# Nanobody variants against a BAG domain-containing protein

Target, a BAG domain-containing protein from Mesangiospermae: MRKNSRIQSAHRAISSVTMEVDKLAEQVSAIEKSISSGIKVPEVQITTLIEMLMRQALKLDSISAEGDATSLKNLQGKRVQKCVETLDVLKISNAKVKPVIVTTKWETFDPPRALAQWEIFD

Starting nanobody (numbered sequentially, not by an antibody scheme): DVQLVESGGGLVQPGGSLRLSCAYSGSILRFNGVDWYRQAPGKERELVAGIEHNADTGADSTNYADSVKGRFTISRDSAKNTVYLQMNSLKPEDTAVYYCNAGSRSSYVRLEYWGQGTQVTVSS

Nothing here is measured: all structures and effects on binding are model predictions.

## The CDR1 and CDR3 loops

The first variant combines S27Y in CDR1 with Y108F and Y113N in CDR3. The starting design, which serves as the baseline, has no reliable pose on the target, so the original residues have no assignable contacts. In silico, the variant's affinity declines relative to the baseline. Its own placement is also uncertain, leaving no structural explanation.

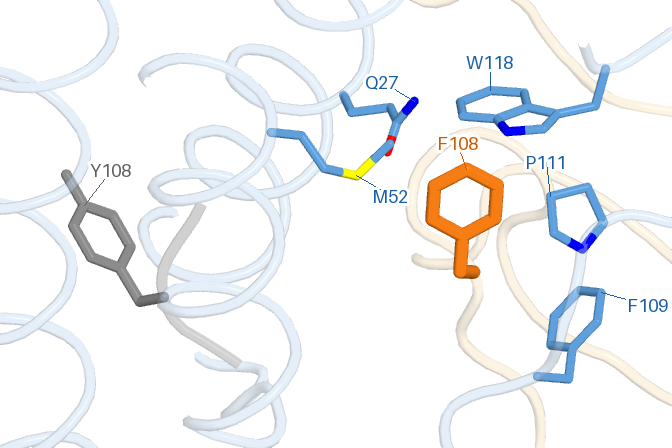
Y108F near target Q27, M52, F109, P111 and W118, with the old side chain in gray, the new one in orange and target residues in blue. These views use one predicted model apiece and draw its polar contacts as dashes; only those that persist from model to model count as bonds in the text.

I28A and Y108S shrink two large side chains, while S104D adds a negative charge to CDR3. Versus the baseline, this variant is predicted to be the weaker binder. It has no dependable pose either. Loss of hydrophobic surface is a possible cause, but the three mutations cannot be separated.

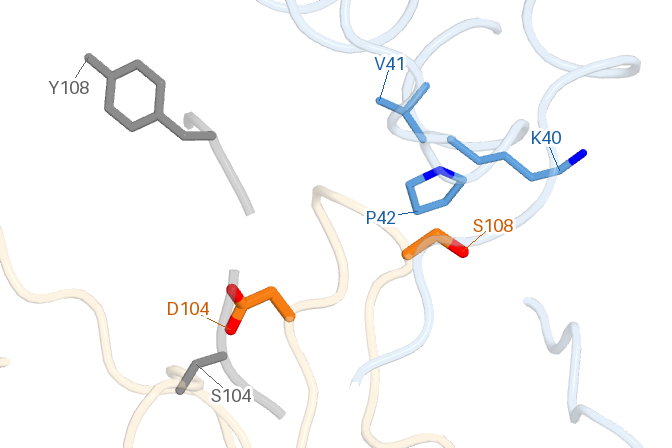
Y108S and S104D, with target K40, V41 and P42.

The next variant carries L29H in CDR1 and S104Y, S107M and Y108P in CDR3. Set against the baseline, its predicted binding is inferior. Two larger side chains and a proline could reshape CDR3, although no trustworthy complex is available to check this.

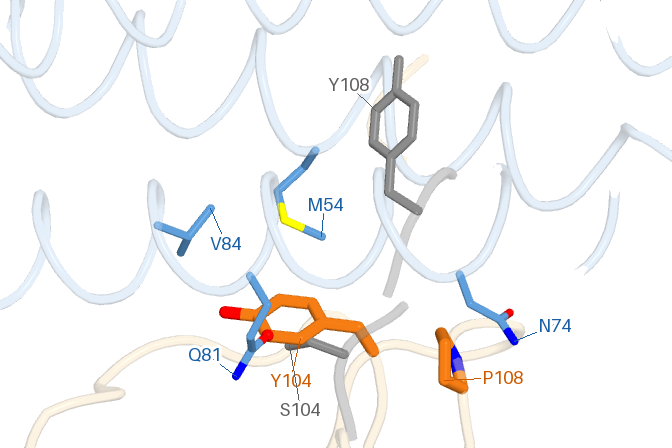
Y108P and S104Y, with target M54, N74, Q81 and V84.

V109R alone replaces a compact hydrophobic residue in CDR3 with a long, positively charged one. According to the structural model, it decreases binding to the target. The loss belongs to this one mutation, but its cause is unclear because the nanobody still lacks a settled position.

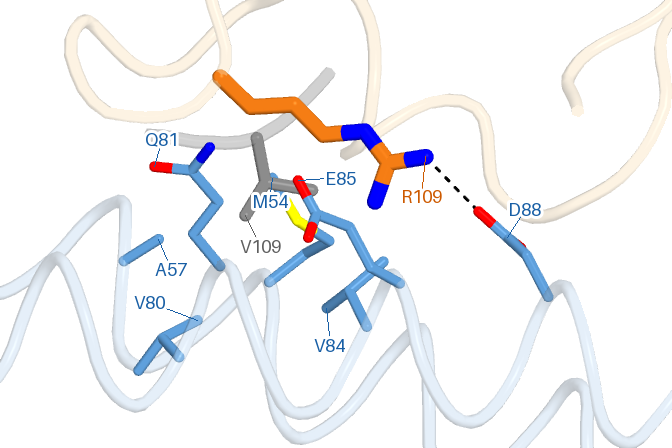
V109R, with target M54, A57, V84, E85 and D88.

I28D and R30S make CDR1 more negative, and they come with two aromatic substitutions in CDR3, S106Y and V109W. In silico, affinity falls below that of the baseline. No reliable pose emerges to distinguish the effect of charge from that of bulk.

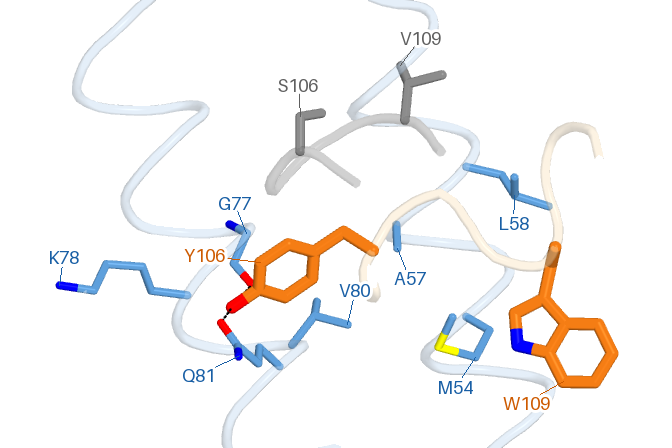
V109W and S106Y, with target M54, A57, L58, G77 and Q81.

L111P exchanges a CDR3 leucine for proline. Versus the baseline, this variant is predicted to be the weaker binder. Its contacts are undefined, though proline removes a backbone hydrogen-bond donor and restricts the chain, which may not suit this part of the loop.

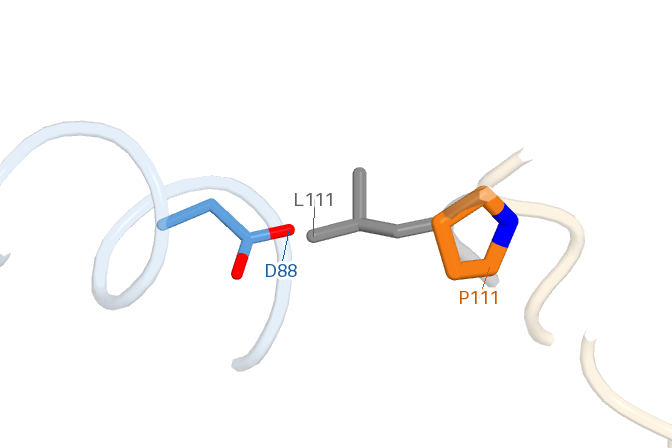
L111P, with target D88.

S27L and L29A move a leucine two places along CDR1, while S107P and V109I alter CDR3. When the variant is set against the baseline, its computed binding is inferior. The pose remains unresolved and offers no explanation, and the starting design is still the baseline.

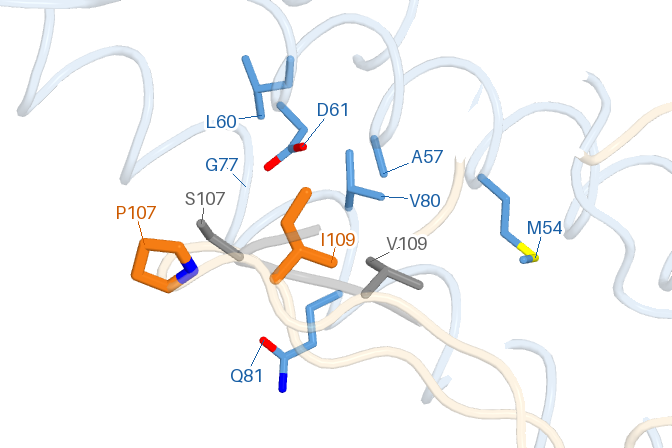
V109I and S107P, with target M54, A57, L60, D61 and Q81.

L111R puts a positive charge in place of the CDR3 leucine, which has no defined contacts in the baseline. According to the structural model, it increases binding to the target, and the nanobody now adopts a credible pose on the target's helices. R111 lies against target M54 and forms a salt bridge with target D88. Arginine can pack with its aliphatic stem while pairing its charged tip, and that combination plausibly helps fix the orientation. L111R is carried forward into the new baseline.

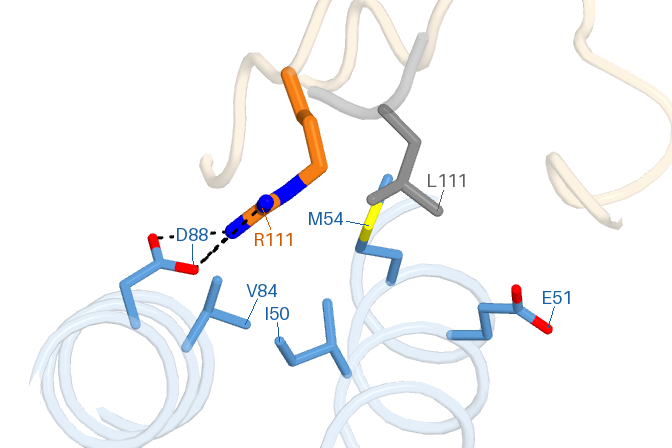
L111R, with target I50, E51, M54, V84 and D88.

## The surface around target A57, D61 and N74

The next variant combines S27F, L29E, S106Y and Y108F. In the baseline, binder S27 hydrogen-bonds to target E51, and binder L29 rests against the same glutamate. Binder S106 touches target A57 and hydrogen-bonds to D61, while binder Y108 lies across target L60, D61, K73 and G77 and hydrogen-bonds to N74.

In silico, affinity declines relative to the baseline, and the pose becomes unreliable. The two phenylalanines lack the hydroxyls of the residues they replace, and binder E29 would bring a negative charge close to target E51. Any of these changes, or the bulk of binder Y106, could contribute.

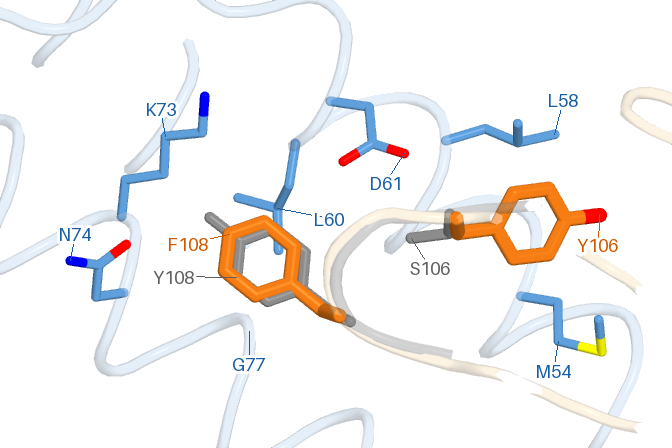
Y108F and S106Y, with target L58, L60, D61, K73 and N74.

S106F alone changes the serine that sits against target A57 and hydrogen-bonds to D61. Versus the baseline, this variant is expected to be a much weaker binder, and it has no well-defined pose. Phenylalanine cannot replace the hydroxyl's bond and may be too large for the space. A size limit would also fit the two losses involving S106Y, although those variants carry other mutations.

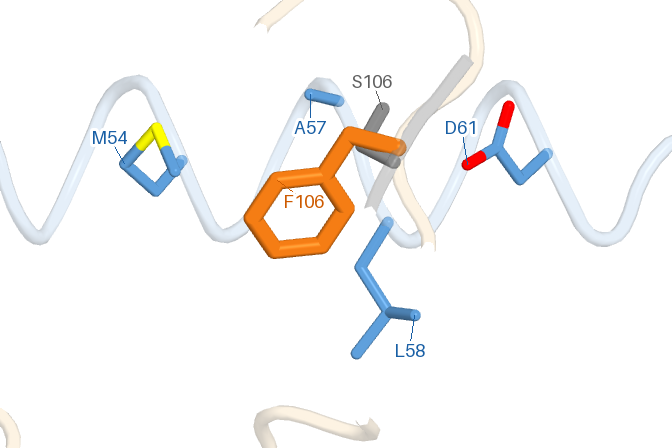
S106F, with target M54, A57, L58 and D61.

L29F and N32S in CDR1 are combined with S107N and Y108H in CDR3. Binder L29 contacts target E51, and binder N32 only grazes target L58. Binder S107 hydrogen-bonds to target D61 through both backbone and side chain, and binder Y108 spans the patch around target N74.

Set against the baseline, predicted binding is far inferior, and the complex is no longer placed with confidence. Histidine is shorter than tyrosine and may fail to preserve both the packing and the bond to target N74, but the other three mutations could matter as much.

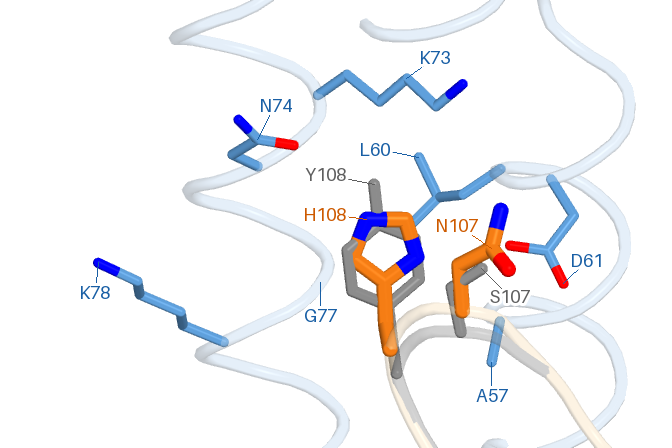
Y108H and S107N, with target L60, D61, K73, N74 and G77.

The next variant carries A55S in CDR2 with S104V and S107Q in CDR3. Binder A55 has no persistent contact, binder S104 lightly brushes target M54 and L58, and binder S107 makes its two hydrogen bonds to target D61. According to the structural model, these mutations greatly increase binding.

Binder V104 now packs against target M54 and L58, binder Q107 keeps both bonds to D61, and binder S55 just reaches target S62. Binder Y108 trades its packing on target D61 for packing on N74, and binder V109 loses target V80. A nonpolar side chain between the target's methionine and leucine is a likely source of the gain, though no variant isolates it. All three mutations enter the baseline.

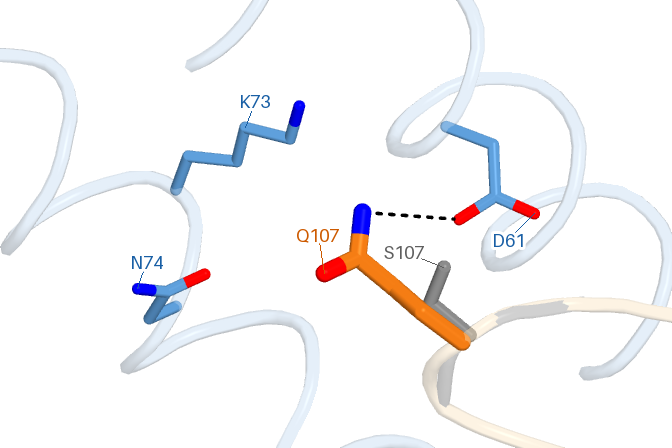
S107Q, with target D61, K73 and N74.

## The surface around target M54

G33S in CDR1 and V109A in CDR3 are combined with two reversions, S55A and R111L. Binder G33 has no steady contact, and binder S55 only skims target S62. Binder V109 packs on target M54, A57 and V84, while binder R111 touches target M54 and pairs with D88. In silico, affinity improves greatly over the baseline.

Binder L111 gives up the salt bridge but packs against target I50, E51 and M54, and binder Y113 gains a hydrogen bond to E51. Binder A109 retains only target M54, binder Y108 stops packing on N74, and binder S33 and A55 make no lasting contact. The smaller residue at 109 may let the loop settle so that leucine fits well. Since the starting design also has L111 and ranks below its arginine variant, the value of leucine seems to depend on the other mutations. The whole set becomes the baseline.

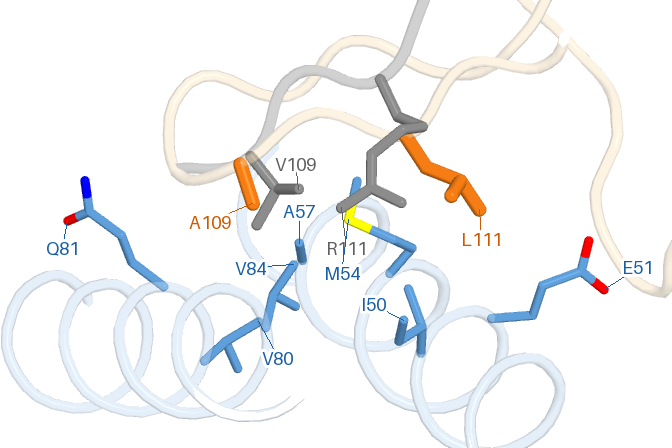
R111L and V109A, with target I50, E51, M54, A57 and V84.

V104I adds one carbon to the side chain that rests on target M54 and L58. Versus the baseline, this variant is predicted to be an equally good binder. Isoleucine keeps both contacts. Elsewhere, binder I28 gains packing on target R55 and binder Y108 on N74, while binder L29 loses M54. The site appears to accept either branched hydrophobic residue, and the baseline keeps valine.

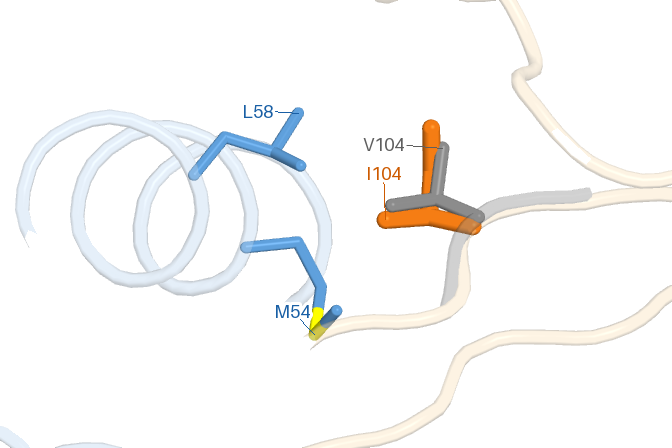
V104I, with target M54 and L58.

## CDR contacts along the target helices

I28V, L29W and N32M alter CDR1, and Q107Y alters CDR3. Binder I28 packs on target E51 and M52 and makes a backbone hydrogen bond to E51. Binder L29 lies against target E51, M54 and R55, binder N32 grazes L58, and binder Q107 bonds twice to D61.

Set against the baseline, the variant's modelled binding is far inferior, with no reliable pose. Tryptophan may crowd the space that leucine fills, and tyrosine may not reproduce glutamine's side-chain bond, but individual effects are unresolved.

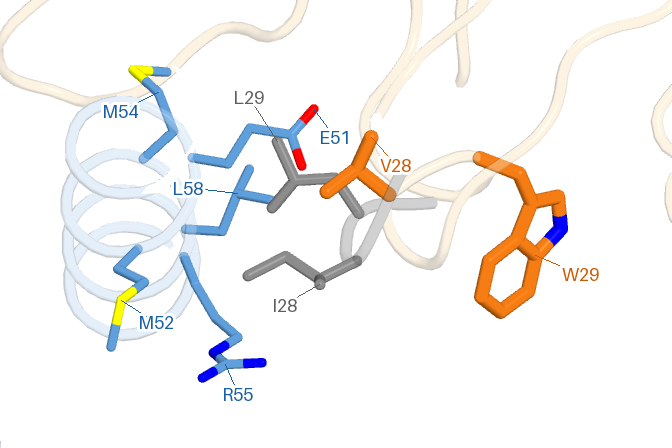
I28V and L29W overlaid on the baseline pose, with target E51, M52, M54, R55 and L58.

V104Y, S106K, Y108F and R110I all fall in CDR3. Binder V104 packs on target M54 and L58, and binder S106 contacts A57 and D61. Binder Y108 covers target L60, K73 and G77 and bonds to N74, whereas binder R110 has only marginal contact with target M54 and V84.

According to the structural model, the set sharply decreases binding, and the pose becomes uncertain. Lysine could in principle pair with target D61, but a large residue at 106 again accompanies a loss. The added bulk at 104 and the missing hydroxyl at 108 are other candidates.

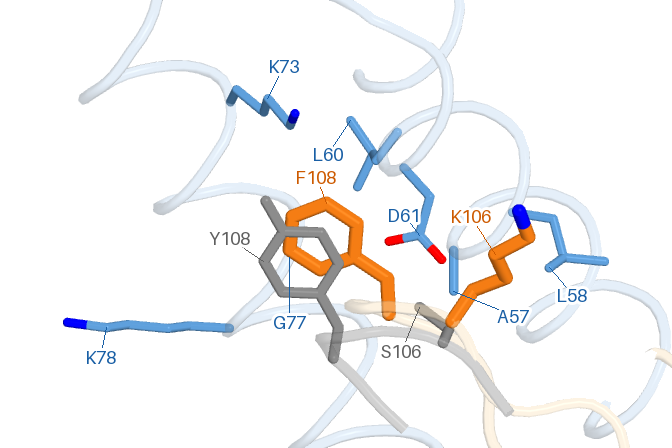
Y108F and S106K overlaid on the baseline pose, with target A57, L60, D61, K73 and G77.

N54D and A55S change two CDR2 residues with no steady target contact, and A109V enlarges the CDR3 alanine that touches target M54. In silico, affinity declines relative to the baseline.

The CDR2 positions still make no lasting contact. Binder V109 reaches target Q81 and V84 as well as M54, and binder Y108 gains packing on N74, but binder L111 loses E51. Broader contact at 109 thus brings no predicted net gain here. Valine may shift the loop slightly, although the CDR2 mutations, including the new charge, cannot be excluded.

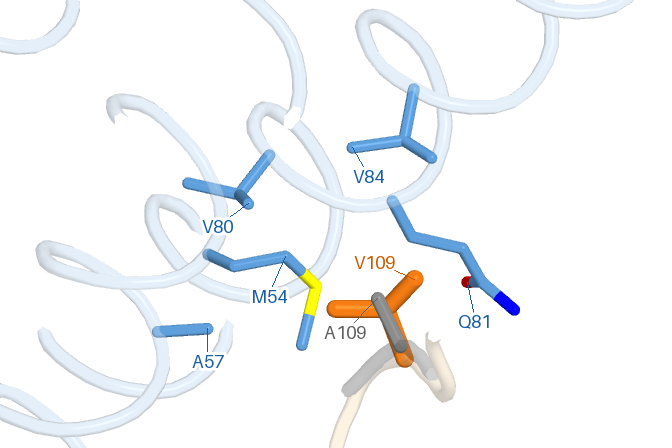
A109V, with target M54, A57, V80, Q81 and V84.

S27H replaces the CDR1 serine that hydrogen-bonds to target E51. Versus the baseline, this variant is expected to be a far weaker binder. Histidine makes only glancing contact with E51 and the hydrogen bond disappears, while binder A109 picks up target V84. The ring likely cannot take up the geometry of the small hydroxyl. Earlier variants with tyrosine, leucine or phenylalanine here also fare worse, though alongside other mutations.

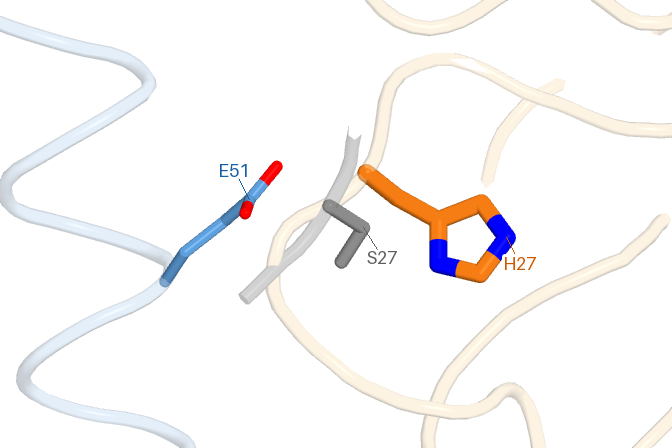
S27H, with target E51.

## The final interface

The best design overall comes from the variant combining G33S, S55A, V109A and R111L: DVQLVESGGGLVQPGGSLRLSCAYSGSILRFNSVDWYRQAPGKERELVAGIEHNADTGADSTNYADSVKGRFTISRDSAKNTVYLQMNSLKPEDTAVYYCNAGVRSQYARLEYWGQGTQVTVSS

After the reversions, it differs from the start by G33S, S104V, S107Q and V109A. It is predicted to bind far better, with a confidently modelled interface.

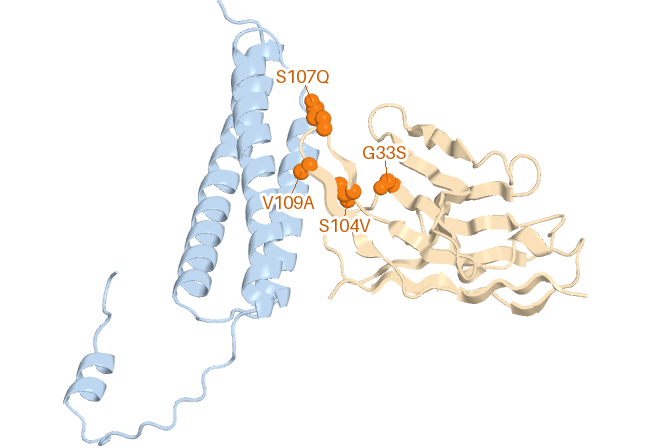
The whole final complex, with the target in pale blue, the binder in pale orange and side chains that differ from the start as orange spheres.

The predictions favor a binder that covers target M54 with aliphatic side chains and anchors itself with hydrogen bonds on either side. Binder L29, V104, A109 and L111 all meet that methionine, with I28 extending the packing to target M52. Valine or isoleucine suits position 104. Alanine at 109 and leucine at 111 are favored together, although arginine at 111 helps in the starting sequence.

Target E51 takes hydrogen bonds from binder S27, Y113 and the backbone of I28. Target D61 takes them from binder S106 and Q107, and binder Y108 adds aromatic packing and a bond to target N74. The clearest things to avoid, each shown by a single mutation, are rings in place of the serines at 27 and 106 and, in the starting sequence, arginine at 109 or proline at 111. Every variant that replaces Y108 also ranks lower, though always with other mutations present, so the predictions favor keeping that tyrosine along with the two small serines.